Engineer: The target is a bacterial ferredoxin: MKVTWKLPDGTEITGAAENGQNLMQAALAHDVPGIIGECGGTLSCATCHVYVDPAWSDKCGAPEDFEDAMLDMAEERRDSSRLSCQIEASPDLDGLVLIVPEE

The starting minibinder is: SLAARRRRLRRRDRHVLRKLPPFFKREINRAKRHPRLSRDRAMIRQVQLMERLVAKAERYLRADVPPEPLYALVREMAAAMMRFMALTARILQ

In silico complex, binder last:
């Protein structure tokens, strides 16, 4: 599937995410600045935090209860916030747009 | 940098830690009441670990604990919850 990361400086990175990858893994594979994944996807940090473009909110869904609690670790949490390690690549998400938070 | 990001997030560590004991207590009680989870040896040990983490979190919340131990405990509790959820799925599949 195709995913686009919009960076704080206005640039965009578009890359392929393979089915079965999570979107933190895809961001790391494409060297997306600002996506770190310090905990490796165990929900114990917020360094894979992204905002989901409003057009994709329904398809990405809401964070589950524990992800929702851990999102409070994120500095600029919004209603569109997700931890990208919890979003799995799928054909239904082809064209997904994510916004990388400012540092 | 990651260090700068961590400095900006320090005030949130106590806030997040305060939310974790109710989550843990709910899941611990569910596991203790469930006929299959309550009998599984690995789940019994996992629940005991989680009970110790809740007690530690409640002590830290009553004390003036510096930010670094608070964050370390939040990370430890998150990892424990993730293991608990994976073990639950395995037992109940």
């Amino acid at each position: 599937m195709k995913v686009t990361w919009k960076l704080p400086d206005g640039t965009e990175i578009t890359g392929a995410a393979e089915n079965g990858q999570n979107l933190m893994q895809a961001a790391l594979a494409h060297d997306v600045p600002g996506i770190i994944g310090e905990c490796g996807g165990t929900l114990s940090c917020a360094t894979c935090h992204v905002y989901v473009d409003p057009a994709w909110s329904d398809k990405c869904g809401a964070p589950e209860d524990f992800e929702d609690a851990m999102l409070d670790m994120a500095e600029e949490r919004r209603d569109s916030s997700r931890l990208s390690c919890q979003i799995e690549a799928s054909p239904d998400l082809d064209g997904l747009v994510l916004i990388v938070p400012e540092e | 940098s990651l260090a700068a990001r961590r400095r900006r997030l320090r005030r949130r560590d106590r806030h997040v830690l305060r939310k974790l004991p109710p989550f843990f207590k709910r899941e611990i009680n569910r596991a203790k009441r469930h006929p299959r989870l309550s009998r599984d040896r690995a789940m019994i040990r996992q629940v005991q670990l989680m009970e110790r983490l809740v007690a530690k979190a409640e002590r830290y919340l009553r004390a003036d604990v510096p930010p670094e131990p608070l964050y370390a405990l939040v990370r430890e509790m998150a990892a424990a919850m993730m293991r608990f959820m994976a073990l639950t799925a395995r037992i109940l599949q």

Analyst: Every structure and binding outcome here comes from computation rather than experiment.

Engineer: What does L9M/K19R/F23I do to the starting binder?

Analyst: The predicted effect is positive, making this the running best. The start has no reliable placement, whereas here binder Met9 rests on target Ala46 and binder Ile23 on target Asp65 and Phe66. Binder Arg19 forms salt bridges with target Asp68 and Asp72, despite the target's nearby Arg77. Arginine's broad, charged tip plausibly suits the paired acids, but no substitution can take sole credit.

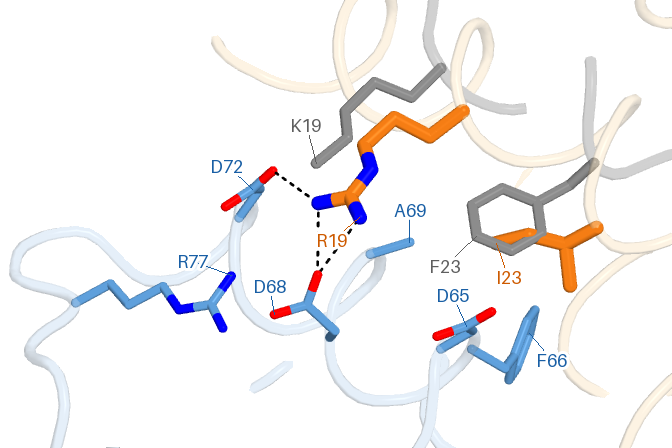
K19R/F23I near target Asp65, Phe66, Asp68 and Asp72, with old side chains gray, new ones orange and target residues blue. In every panel, a dashed line is a polar contact in that particular model; the text goes by what most predictions agree on, which may be fewer bonds.

Engineer: What about adding V74Y/A78S/M81F in the third helix?

Analyst: The modelled interface deteriorates. Binder Tyr74 reaches target Ser44, and binder Ser78 hydrogen-bonds to the backbone of target Thr42 and Leu43. However, position 78 loses target Met70, and binder Tyr71 loses target Met73. Lost nonpolar packing may outweigh the polar gains.

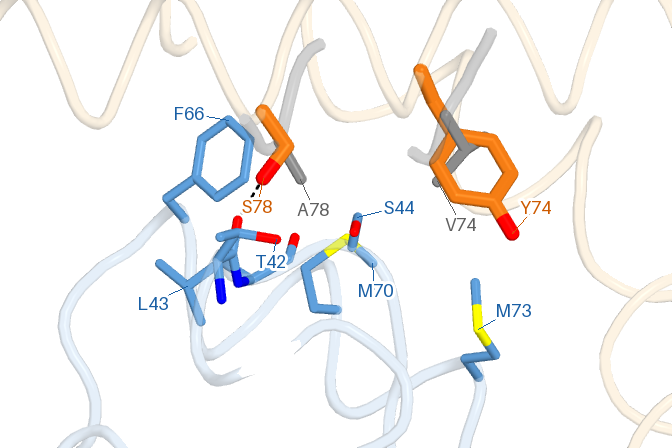
V74Y/A78S with target Thr42, Leu43, Ser44, Phe66, Met70 and Met73.

Engineer: Back on the running best, how does M9Q fare?

Analyst: The predicted effect is neutral, so methionine stays. Binder Gln9 gives up the contact with target Ala46, while binder Arg12 gains a salt bridge to target Glu75. The lost contact may be minor, or compensated.

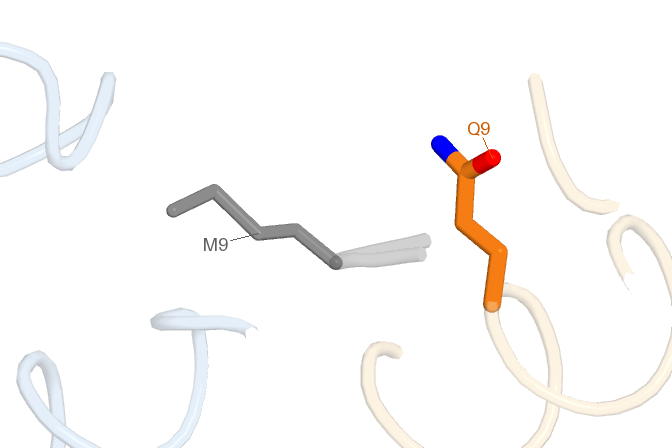
M9Q, with the old binder overlaid on the new pose and no target residue close enough to draw.

Engineer: And V74G?

Analyst: This is expected to reduce affinity. Binder Val74 sits against target Met70 and Met73, whereas glycine only grazes Met70. Removing the side chain probably costs hydrophobic packing and may also loosen the helix.

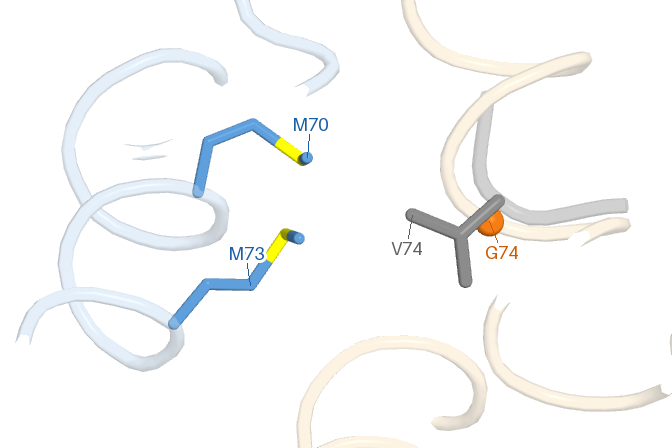
V74G beside target Met70 and Met73.

Engineer: Does D13E change anything?

Analyst: The modelled interface holds about level. Binder Asp13 hardly reaches target Met73, and the longer glutamate packs against it without evident benefit. Aspartate is retained.

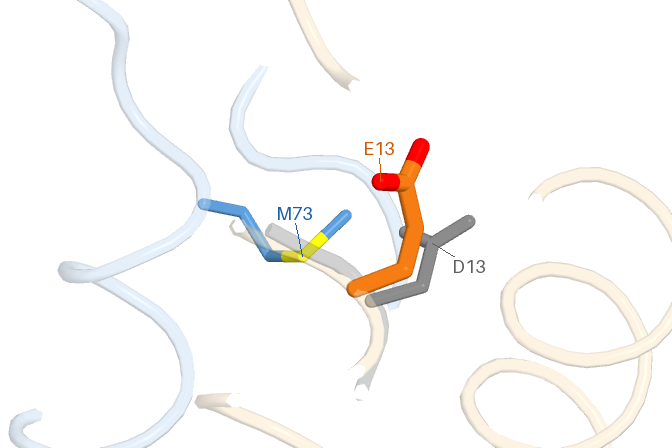
D13E beside target Met73.

Engineer: What happens with L20R?

Analyst: The predicted effect is strongly negative. Binder Leu20 lies against target Phe66, and with arginine the binder has no dependable docking position. A charge is probably hard to accommodate against that nonpolar ring.

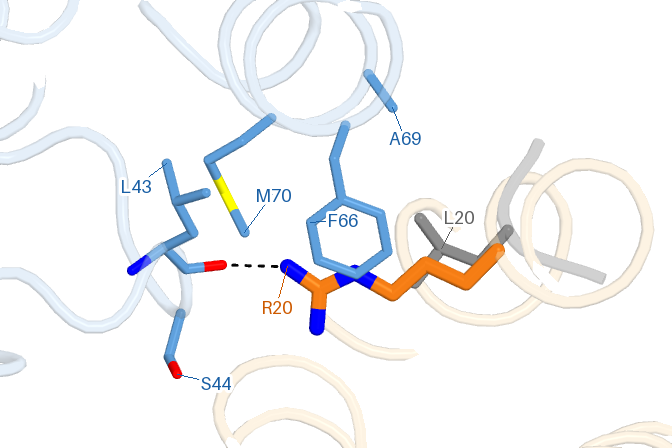
L20R among target Leu43, Phe66, Ala69 and Met70.

Engineer: How about R19Y?

Analyst: It is expected to reduce affinity sharply. Binder Arg19 pairs with target Asp68 and Asp72, while the tyrosine variant cannot be placed with confidence. Uncharged tyrosine cannot replace those salt bridges, which likely explains the loss.

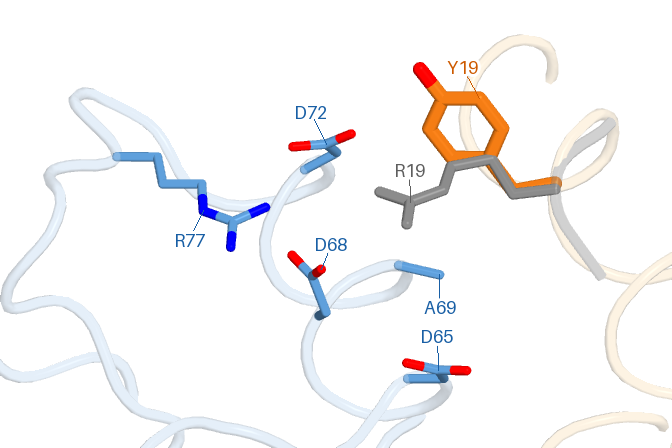
R19Y near target Asp68, Ala69, Asp72 and Arg77.

Engineer: What comes of R5N/D13S/L20W?

Analyst: The modelled interface deteriorates severely, leaving no trustworthy arrangement. In the running best, binder Arg5 hydrogen-bonds to the backbone of target Gly34, and binder Leu20 meets target Phe66. Tryptophan may be too bulky there, though the other substitutions could contribute.

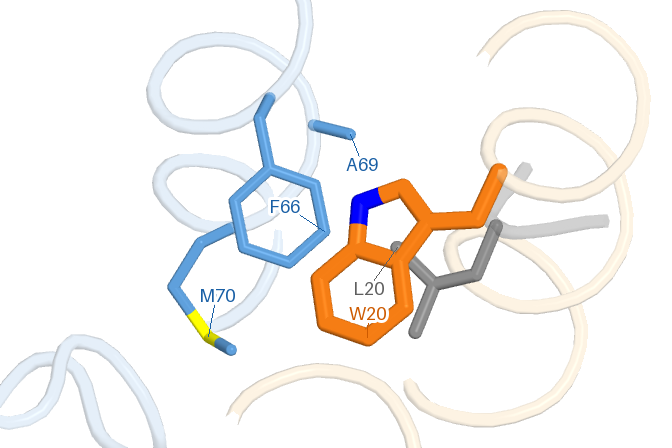
L20W with target Phe66, Ala69 and Met70.

Engineer: And R8V?

Analyst: Predicted affinity is essentially unchanged, and arginine stays. Binder Arg8 forms salt bridges with target Glu75 and Glu103, while valine merely brushes Glu75. These charge pairs apparently add little, perhaps because water competes for them.

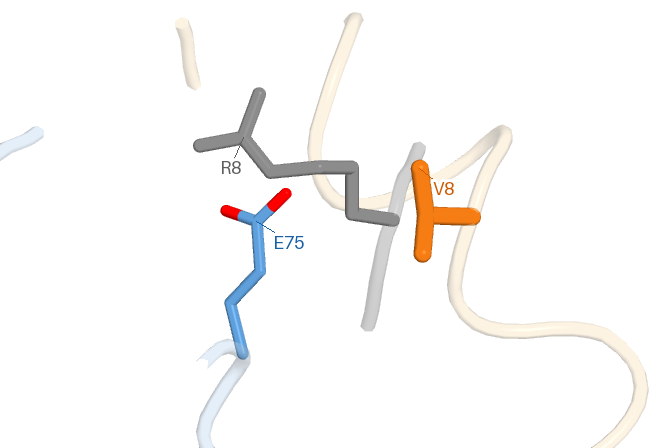
R8V near target Glu75, with the old binder overlaid on the new pose.

Engineer: What does R75M do?

Analyst: The modelled interface improves, and this variant becomes the running best. Binder Arg75 lies against target Ser44, whereas methionine reaches target Leu43 and Met73. The binder shifts, bringing its Leu20, Met82 and Met85 onto target Met70, Cys85 and Phe66, respectively, while its Ala78 leaves Phe66. A flexible, uncharged side chain seems to fit this hydrophobic patch better.

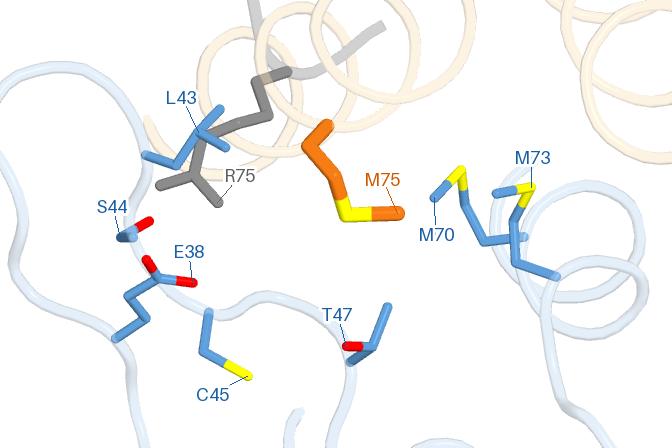
R75M among target Leu43, Ser44, Met70 and Met73.

Engineer: From there, what about R12Y/R19H/M75F?

Analyst: The predicted effect is heavily negative, with no convincing binding mode. The substitutions replace binder Arg12 and Met75, both against target Met73, along with the salt-bridging Arg19. Given R19Y, losing that arginine could be enough, but the effects are not separated.

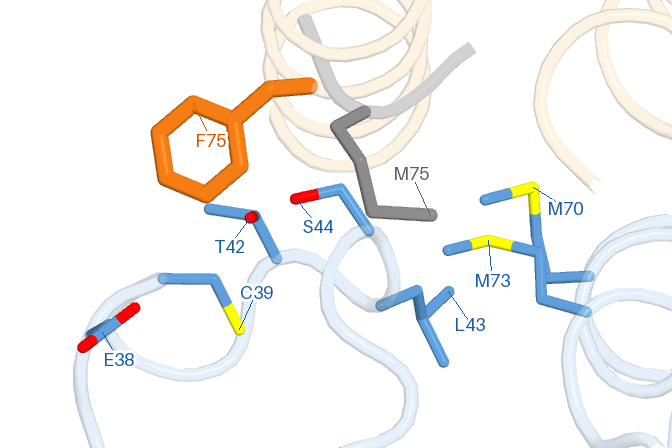
M75F among target Leu43, Ser44, Met70 and Met73.

Engineer: What if M9L restores the original leucine?

Analyst: The predicted effect is negligible, so Met9 remains. In the shifted binder, neither side chain keeps a consistent hold on the target. With M9Q, this suggests a tolerant position.

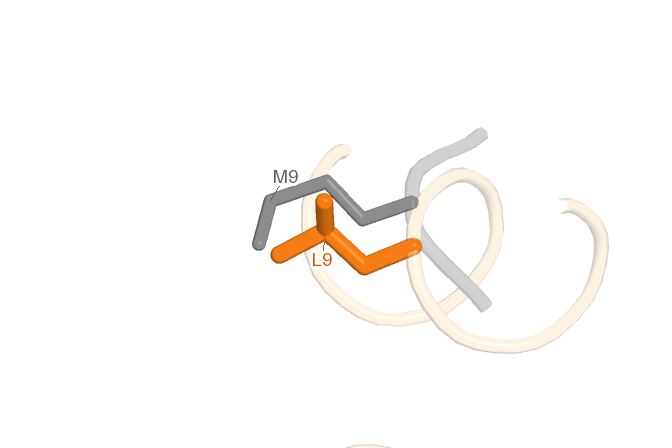
M9L, with no target residue near enough to show.

Engineer: How does R12F fare?

Analyst: It is expected to reduce affinity. Binder Arg12 leans on target Met73, but phenylalanine finds no lasting partner. Binder Leu20 also loses target Met70, although binder Arg7 gains a salt bridge to target Glu75. Arginine's flexible chain may reach where a rigid ring cannot.

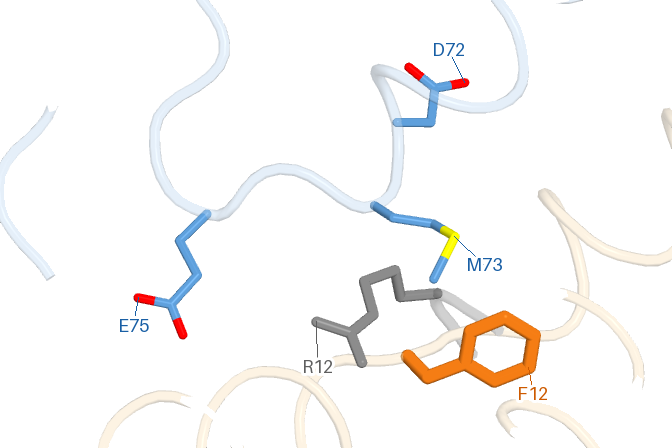
R12F near target Asp72, Met73 and Glu75.

Engineer: And R12D/V16K/R19E?

Analyst: The modelled interface deteriorates drastically, and the binder has no reliable placement. Acids replace both binder arginines near an acidic target surface, and lysine replaces binder Val16, which packs against target Asp72 and Met73. Charge repulsion is a plausible cause, possibly compounded by disturbed packing.

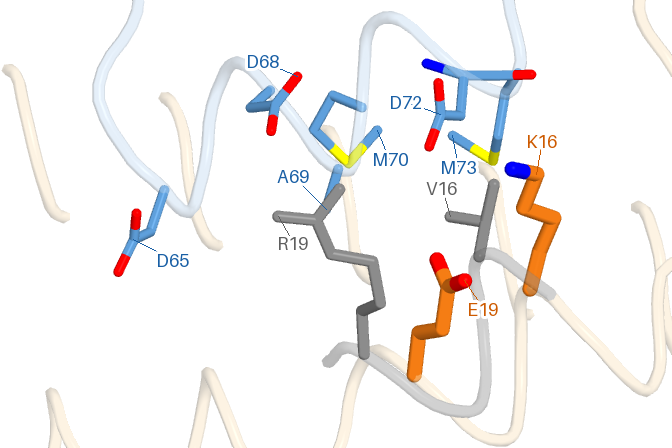
V16K/R19E facing target Asp68, Ala69, Asp72 and Met73.

Engineer: What happens with P21I?

Analyst: This is expected to enhance affinity, and it joins the running best. Neither side chain steadily touches the target, so direct contact does not explain the gain. Binder Arg19 adds a hydrogen bond to the backbone of target Asp68, while binder Met82 loses target Cys85. Proline disrupts helical hydrogen bonding, so replacing it may help seat the first helix.

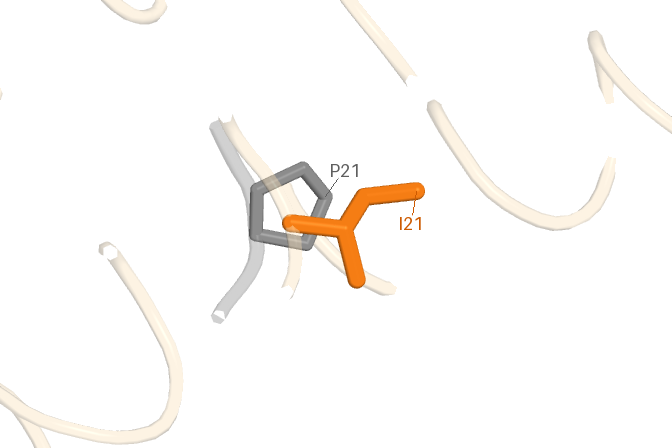
P21I, with no target residue within drawing distance.

Engineer: What does D13L do on that background?

Analyst: The predicted effect is negative. Leucine packs against target Met73, which binder Asp13 only skims, and binder Arg12 gains contact with target Asp72 and Glu75. But binder Met82 loses target Leu43 and Phe66, so the local gain may cost packing elsewhere.

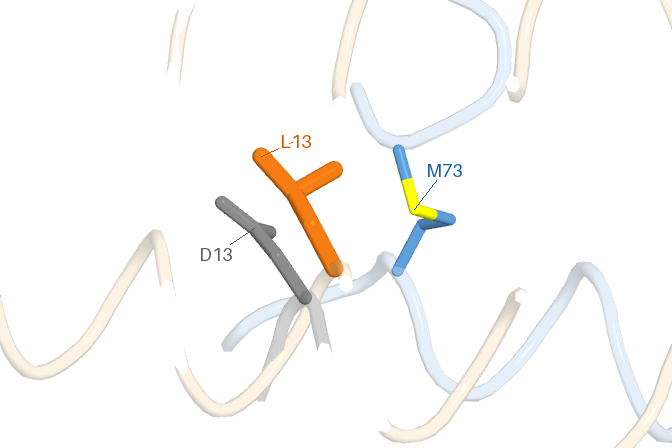
D13L beside target Met73.

Engineer: How about R19F?

Analyst: The modelled interface deteriorates greatly. Binder Arg19's salt bridges and its hydrogen bond to the target backbone vanish, leaving phenylalanine in glancing contact with target Ala69. As with tyrosine, a ring appears to be a poor substitute for positive charge.

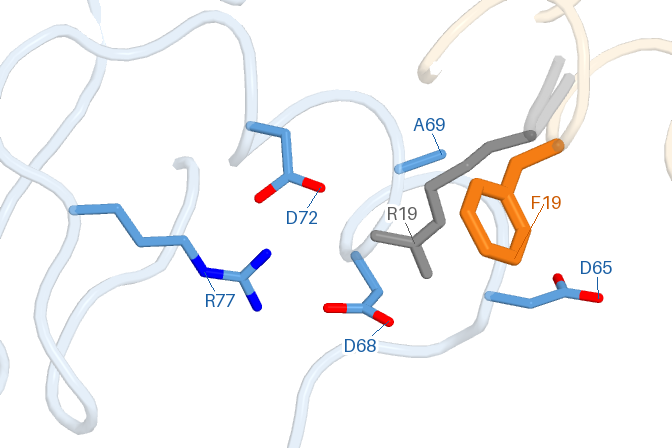
R19F near target Asp68, Ala69, Asp72 and Arg77.

Engineer: And I23H?

Analyst: That is expected to reduce affinity by a large margin. Binder Ile23 contacts target Asp65 and Phe66, while histidine keeps only Phe66. Its flat, polar ring probably fits less well than a branched hydrocarbon, though the contact change alone hardly explains so large a drop.

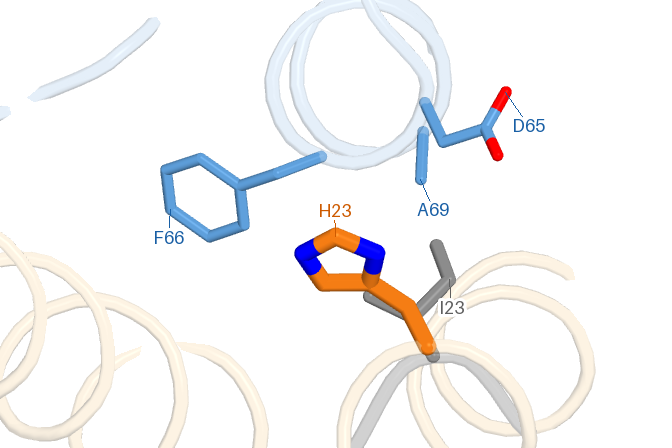
I23H with target Asp65, Phe66 and Ala69.

Engineer: Which variant is best overall?

Analyst: The one carrying L9M/K19R/P21I/F23I/R75M, whose interface is confidently modelled and ranks far above the start: SLAARRRRMRRRDRHVLRRLIPIFKREINRAKRHPRLSRDRAMIRQVQLMERLVAKAERYLRADVPPEPLYALVMEMAAAMMRFMALTARILQ

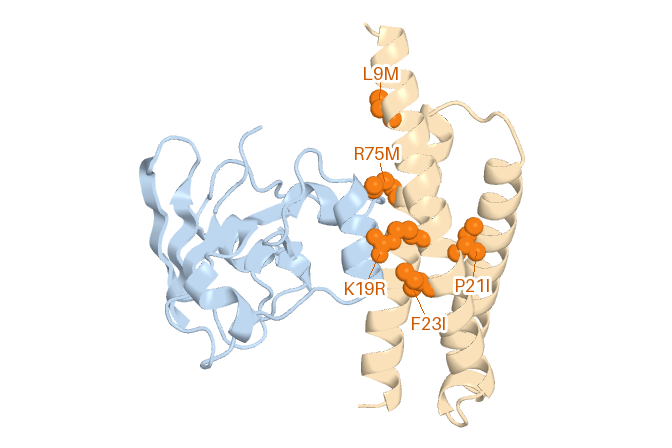
The final complex, with the target pale blue, the binder pale orange and side chains that differ from the start as orange spheres.

Engineer: What does this target want from a binder?

Analyst: The predictions favor nonpolar packing over target Leu43, Phe66, Met70 and Met73, bordered by partners for the target's acids. On the binder's first helix, that means arginine at 19 for target Asp68 and Asp72, medium-sized aliphatic side chains at 20 and 23, and arginine over phenylalanine at 12. Binder His15, Val16 and Arg26 add contacts, though none is varied alone, and isoleucine is preferred to proline at 21. On the third helix, the predictions favor valine at 74 and methionine at 75, with Tyr71, Ala78, Met81, Met82 and Met85 completing the binder's hydrophobic face.

They disfavor aromatic or acidic residues at binder position 19, arginine and possibly extra bulk at 20, histidine at 23, glycine at 74 and leucine at 13. Positions 8 and 9 appear tolerant.